# Redesigning a nanobody against a Rickettsia TfoX/Sxy protein

The starting design is a 122-residue nanobody resting against a mostly helical face of a TfoX/Sxy family protein from Rickettsia. Its CDR3 lies across target Y33 and the helix bearing K71, K74 and L75. CDR1 touches target S36, F37, L68 and K71, while CDR2 reaches F37 and E61.

Target sequence, possibly one domain of the protein: MFGGYGIYKGGVMIGIIKSNELYFKSDLSTYEYFQSFGSEPFVYQSKGKLVTLSYWKVLSEIMEDQELLGKWFKLALNAAINSQKKK

Starting nanobody: QVQLVESGGGLVQAGGSLRLSCAASGSISSFHLLGWYRQAPGKQRELVAVILNGPSTRYADSVEGRSTISSDNAKNTVYLQLSSLKPEDTAVYYCNARAIEDGGPPRVLNYWGQGTQVTVSS

Computed backbone of the complex, before any changes:
């Protein structure tokens, strides 16, 4: 559907990989934090329309900082878990 | 909780320079993103500069080449050096600090200072 690969932890999708870029799950409480680093959400085309997903690009600065990357992972996991509970 | 206290604002002639300081106080954990924002009368608050707690910085186009953000981790202080100031730089400048608290359920911490006025006369 979105032309990438889902990343799962404990049965919930926490991220997307597409074109060698990693995207982490966000929610209403976290997306502004990702945005403040200069990140952008994942967008793909479906049936001639652009679809924006609540997954935000993990910038190279974050990928190179293992401690911060781990914290972003925890935010993504929590956001993904809470999203699944709604369904 | 954390308080952010800005200082160093004031009136300066065009072409001049100012150094803004933002001291953090209270029960502070490690902040990973520190920044300066500004708001001119009748405009929305806008980014000026951000620094990851490390080497990475980002600047708004309007101040790139005329500003430097830096931090002093020992003093829990972030600085913004402004030079070649223009009347368009007149605004209230706000300090911002963001981090992830992950000792329990993970959450984003986001703190703002009260602001310091910078006025650039022509």

Every structure and binding effect here is computed, and none is measured. Each round changes the incumbent, the best design so far, and is compared with it. Changes are always to the nanobody, and numbering runs sequentially along each chain, without an antibody scheme.

## Round 1: S56R + I100D + D102Q

S56 hydrogen-bonds to target E61, I100 packs against target Y33, K71, W72 and L75, and D102 forms a salt bridge with target K71's neighbour on the helix, K74. What does rearranging the charges do?

Prediction: The variant ranks about the same, so the incumbent stays. In a different pose, R56 pairs with target E61, and D100 pairs with target K71 and hydrogen-bonds to Y33. Q102 only grazes target E67. The new polar contacts may offset the lost packing and salt bridge.

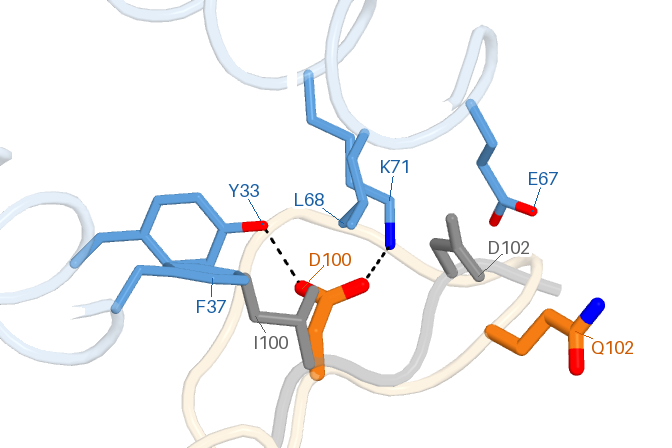
I100D and D102Q near target Y33, E67 and K71, with the old binder laid onto the new pose (old side chains gray, new orange, target blue). Throughout, dashed lines are the polar contacts of just the one model drawn; a bond that most other predictions lack is treated as absent in the text.

## Round 2: S56R + R98N

S56 contacts target E61, while R98 lies against target Y33 and hydrogen-bonds to S36. What if CDR2 gains an arginine and CDR3 loses one?

Prediction: The ranking is essentially unchanged, and neither change is kept. The variant has no reliable pose, so contacts cannot explain the tie.

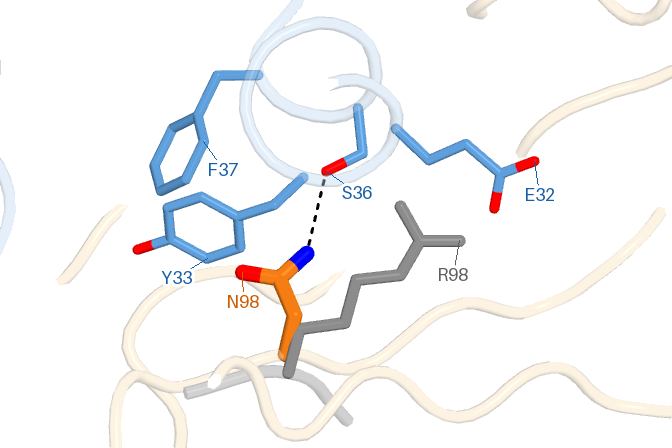
R98N beside target Y33, S36 and F37.

## Round 3: R98G + R107K

R98 engages target Y33 and S36, whereas R107 just brushes target L75. How do glycine and lysine compare?

Prediction: This pair ranks worse, and its placement is uncertain. Glycine removes the side chain and loosens the backbone, a plausible cost, though R107K may contribute.

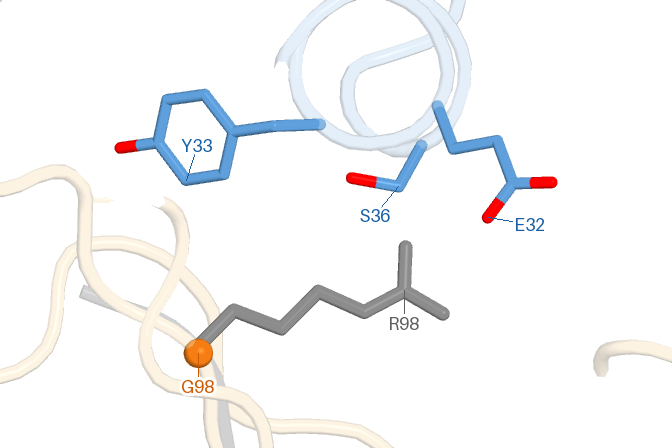
R98G overlaid on the incumbent's pose, near target Y33 and S36.

## Round 4: R98G + P106A

P106 sits against target K74, L75 and N78. What happens when it becomes alanine and R98 loses the side chain touching target Y33 and S36?

Prediction: The changes are predicted to destabilize the complex. No dependable pose emerges, but both could make CDR3 more flexible and costlier to hold in place.

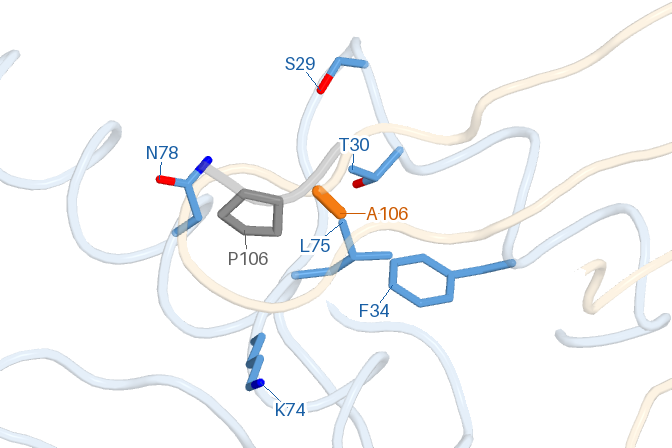
P106A overlaid on the incumbent's pose, near target K74, L75 and N78.

## Round 5: H32R + D102S

H32 packs against target L68 and K71, and D102 pairs with target K74. How does a more positive nanobody fare here?

Prediction: It is predicted to bind more weakly. The pose is unresolved, but adding a positive charge and removing a negative one probably suits these target lysines poorly.

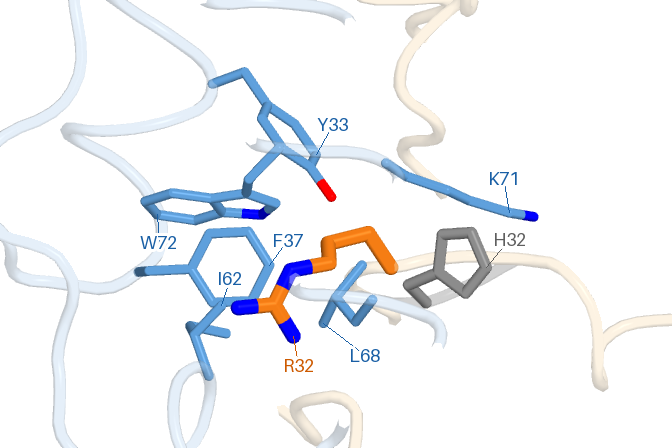
H32R overlaid on the incumbent's pose, near target L68 and K71.

## Round 6: R98P + P106M + V108P

R98 touches target Y33 and S36, P106 meets target K74, L75 and N78, and V108 rests on target T30, Y33 and L75. What comes of relocating the loop's prolines?

Prediction: The result ranks worse, with no clear docking position. Proline restricts the backbone, so these changes may reshape CDR3.

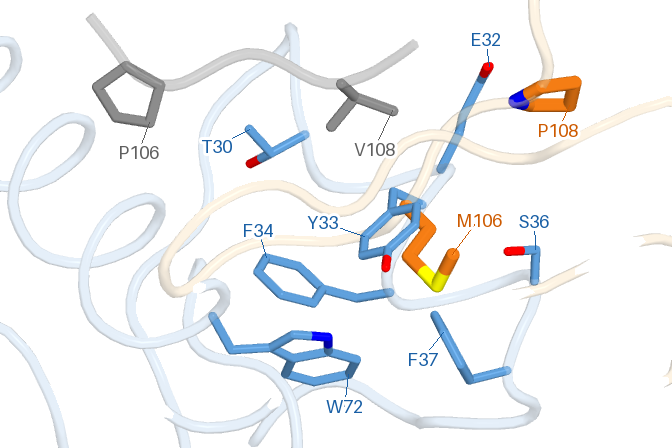
P106M and V108P overlaid on the incumbent's pose, with target T30, Y33 and W72.

## Round 7: H32F + D102Q + V108W

H32 contacts target L68 and K71, D102 pairs with target K74, and V108 packs on target T30, Y33 and L75. How do larger aromatics and a neutral amide fit?

Prediction: Weaker binding is predicted, and the geometry is uncertain. Tryptophan may crowd the space valine occupies, and glutamine cannot form a salt bridge.

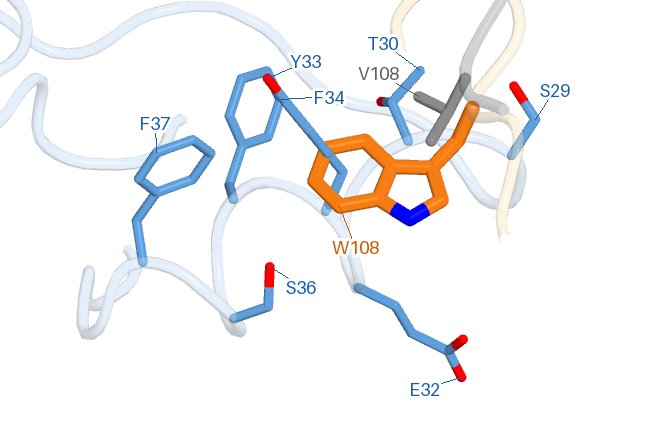
V108W overlaid on the incumbent's pose, near target T30 and Y33.

## Round 8: L33Y + R58F + R98A

L33 touches target S36 and F37. R58 hydrogen-bonds to the target F37 backbone and pairs with E61, while R98 contacts target Y33 and S36. What does a more hydrophobic surface do?

Prediction: It ranks below the incumbent and lacks a trustworthy pose. Phenylalanine and alanine cannot reproduce the arginines' polar contacts, which may account for the drop.

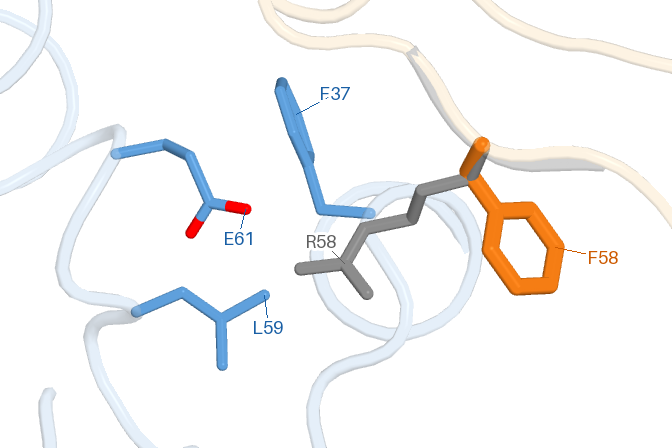
R58F overlaid on the incumbent's pose, near target F37 and E61.

## Round 9: L33T + S56A + V108A

L33 meets target S36 and F37, S56 bonds to target E61, and V108 covers target T30, Y33 and L75. What if all three shrink?

Prediction: The trimmed design is predicted to bind more weakly. Its pose is doubtful, but less nonpolar surface and the missing serine hydroxyl are plausible causes.

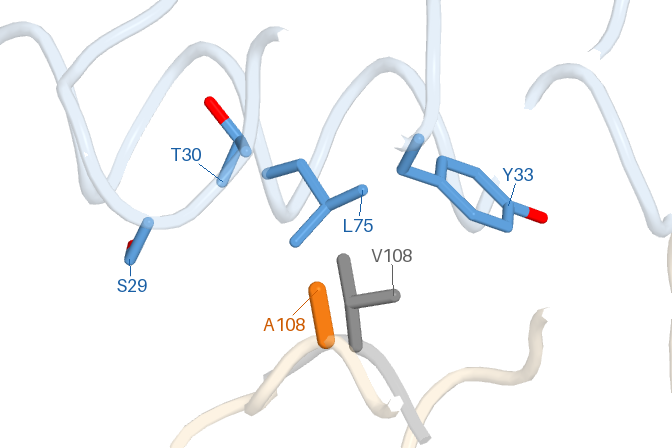
V108A near target T30, Y33 and L75.

## Round 10: R98N + P106L + V108L

R98 and V108 both touch target Y33, while P106 and V108 share target L75. How does CDR3 respond to an asparagine and two leucines?

Prediction: The combination ranks worse and cannot be placed reliably. R98N is part of the tie in round 2, so suspicion falls on the leucines, though the absence of S56R could also matter.

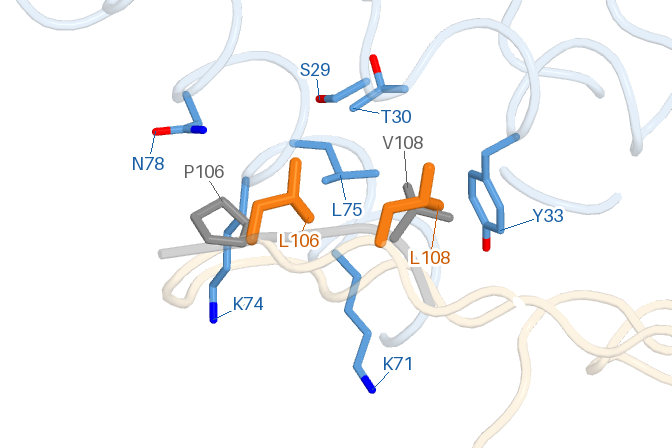
V108L and P106L overlaid on the incumbent's pose, near target Y33, L75 and N78.

## Round 11: L33V + A99P

L33 packs against target S36 and F37, while A99 has no lasting target contact. What do a shorter side chain and a stiffer loop bring?

Prediction: Together they are predicted to destabilize the complex. With no settled pose, reduced reach at 33 and backbone strain at 99 remain guesses.

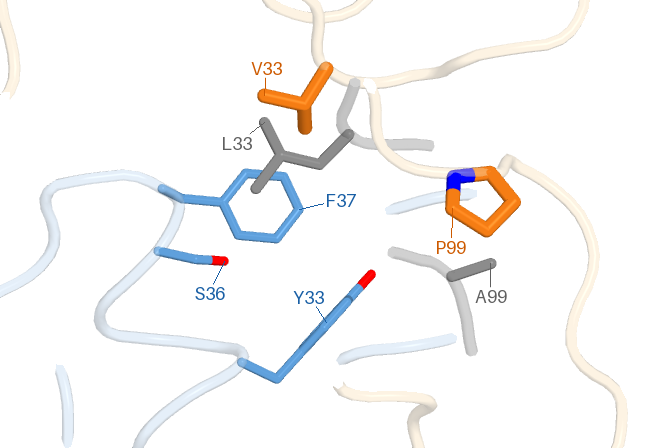
L33V and A99P, with target Y33, S36 and F37.

## Round 12: L52K + S56R + R98N

L52 rests on target F37, S56 bonds to target E61, and R98 contacts target Y33 and S36. What happens when a lysine joins the changes from round 2?

Prediction: The design ranks far better and becomes the incumbent. The pose shifts, with K52 hydrogen-bonding to the target E61 backbone and packing against D65. R56 forms a salt bridge with target D65, and N98 still touches target Y33. The nanobody's framework Y37 gains contacts with target F37 and E61, while its L33 trades target F37 for L68.

Only L52K separates this design from round 2, so it makes the difference in this background. Its positive charge likely suits the target's acidic patch of E61, E64, D65 and E67.

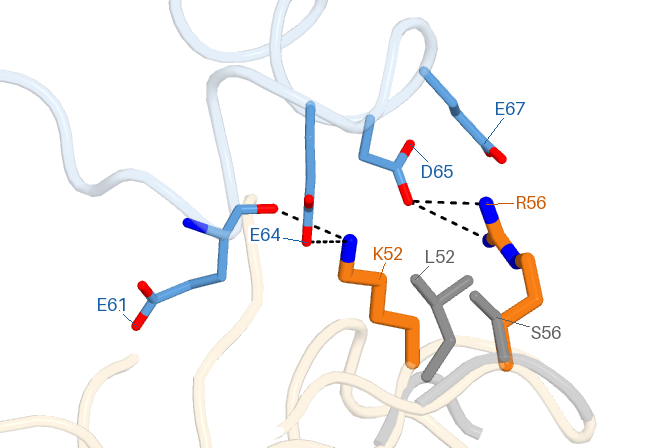
L52K and S56R near target E61, E64, D65 and E67, with the old binder laid onto the new pose.

## Round 13: K52A + D102E

K52 now contacts target E61 and D65, and D102 pairs with target K71. What follows from shortening one and lengthening the other?

Prediction: Much weaker binding is predicted, with no credible pose. Glutamate preserves the charge at 102, so losing the lysine is the likelier cause, although the two are not tested separately.

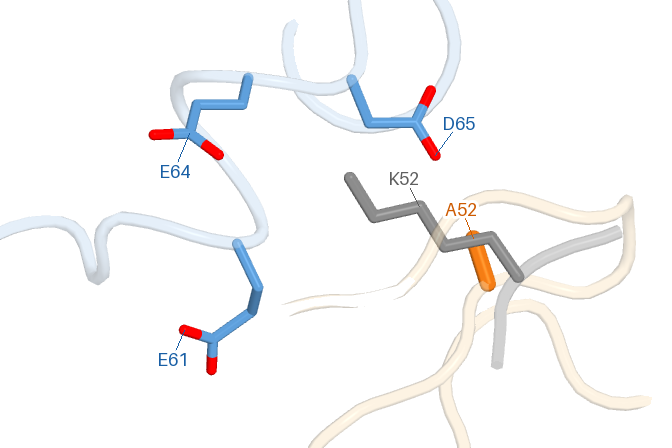
K52A near target E61, E64 and D65.

## Round 14: R56Y + N98L + N110E

R56 pairs with target D65. N98 and N110 both touch target Y33, and N110 also hydrogen-bonds to target S36. How do tyrosine, leucine and glutamate compare?

Prediction: The variant ranks far worse, and its position is unclear. Tyrosine cannot keep the salt bridge, and lowering the net charge may hurt near the acidic patch, but no single change can be blamed.

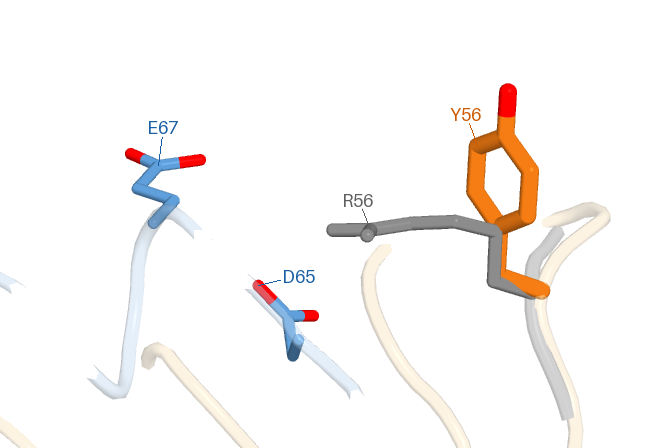
R56Y overlaid on the incumbent's pose, near target D65 and E67.

## Round 15: D102S + N110D

D102 pairs with target K71, while N110 contacts target Y33 and S36. What if the negative charge moves along CDR3?

Prediction: The two designs rank about level, and the incumbent remains. The pose shifts, and neither new residue holds a steady contact. Nanobody H32 gains a hydrogen bond to target K71, and L33 moves onto target Y33 and S36, perhaps making up for the losses.

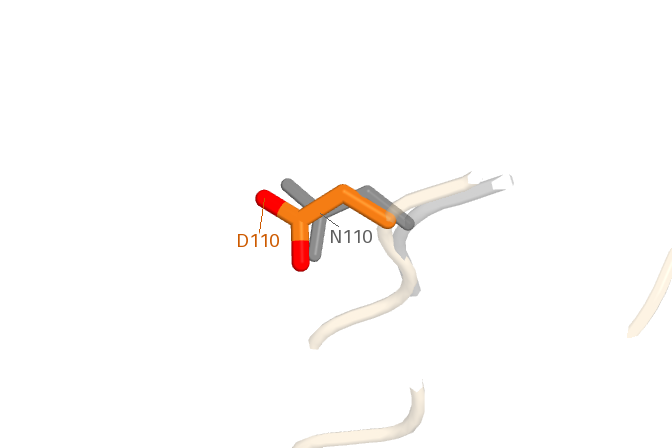
N110D with the old binder laid onto the new pose and no target residue close enough to draw.

## Round 16: L33M + N53R

L33 packs against target L68, and N53 only skims target E67. What do two longer side chains do?

Prediction: They are predicted to stabilize the complex, and both carry forward. R53 forms salt bridges with target D65 and E67, while M33 packs against target Y33, S36 and F37. As the pose shifts, nanobody K52 moves to target F37 and nanobody Y37 bonds to target S36. Fuller pairing with the acidic patch is a likely reason, though methionine may share the credit.

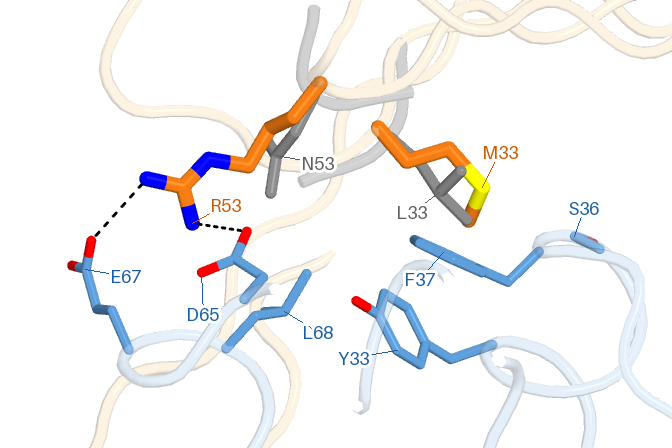
L33M and N53R near target Y33, F37, D65 and E67, with the old binder laid onto the new pose.

## Round 17: M33L + N110S

M33 lies against target Y33, S36 and F37, while N110 now has no persistent contact. How do leucine and serine fare?

Prediction: The variant is predicted to bind more tightly and becomes the incumbent. L33 keeps methionine's partners, S110 has no steady partner, and the nanobody's framework L47 gains contact with target S36. The contacts explain little of the gain, but methionine is evidently dispensable.

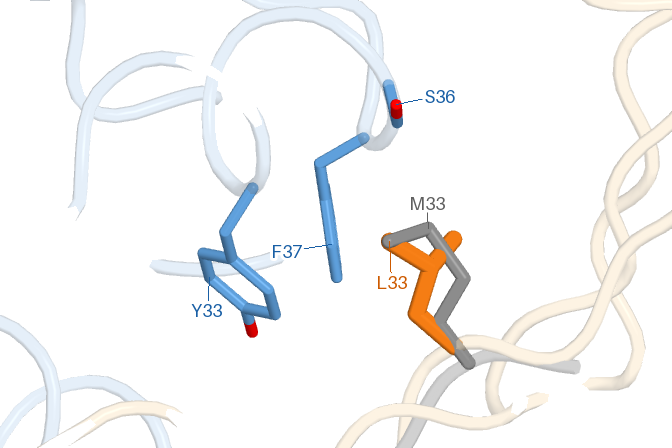
M33L against target Y33, S36 and F37.

## Round 18: N98G + P106K

N98 touches target Y33, and P106 packs against target K74 and N78. What do glycine and lysine do here?

Prediction: This design ranks far worse, without a convincing pose. Both changes may loosen CDR3, and the new lysine could be repelled by target K74.

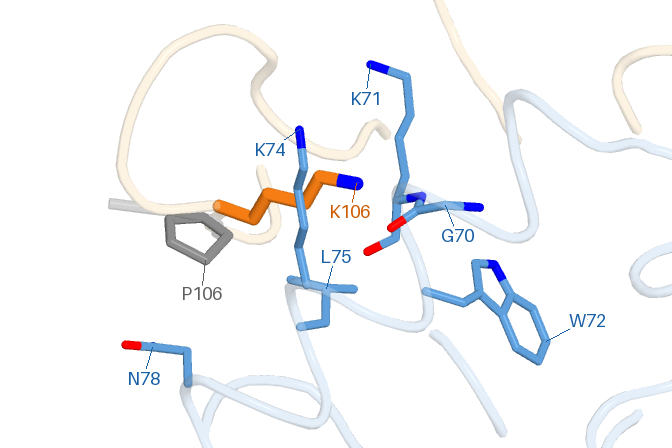
P106K overlaid on the incumbent's pose, near target K71, K74 and N78.

## The final design

The best design comes from round 17 and carries L52K + N53R + S56R + R98N + N110S. It ranks far better than the start, and its interface is modelled with confidence.

Final nanobody: QVQLVESGGGLVQAGGSLRLSCAASGSISSFHLLGWYRQAPGKQRELVAVIKRGPRTRYADSVEGRSTISSDNAKNTVYLQLSSLKPEDTAVYYCNANAIEDGGPPRVLSYWGQGTQVTVSS

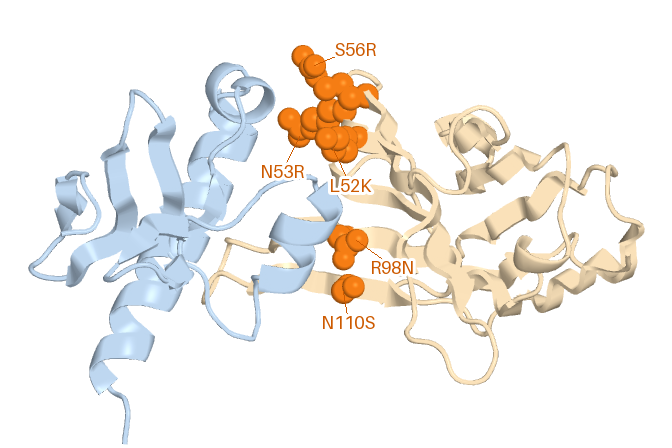
The whole final complex, with the target pale blue, the binder pale orange and side chains that differ from the start as orange spheres.

## What this target wants

The predictions favor long, positive side chains in CDR2, facing the acidic patch. In the final model, K52 pairs with target E61, R53 with target D65 and E67, and R56 with target E64. Lysine at 52 has the clearest support, in combination with S56R + R98N. Nanobody R58 adds a hydrogen bond to the target S36 backbone.

They also favor medium-sized nonpolar residues over the target's aromatic and aliphatic surface. Nanobody L33 covers target Y33, S36 and F37, while I100 and V108 meet target Y33 and L75. N98 touches target Y33 as well, and framework Y37 and L47 contact target S36.

By the target's lysines, P106 packs against K74 and N78, and D102 pairs with K71 and K74, although one variant without that aspartate ranks level.

The predictions argue against stripping positive charge from CDR2, adding it beside target K71 and K74, putting glycine at 98, or replacing P106 or V108. Those changes all come in combinations with uncertain poses, so the case against any single one is tentative.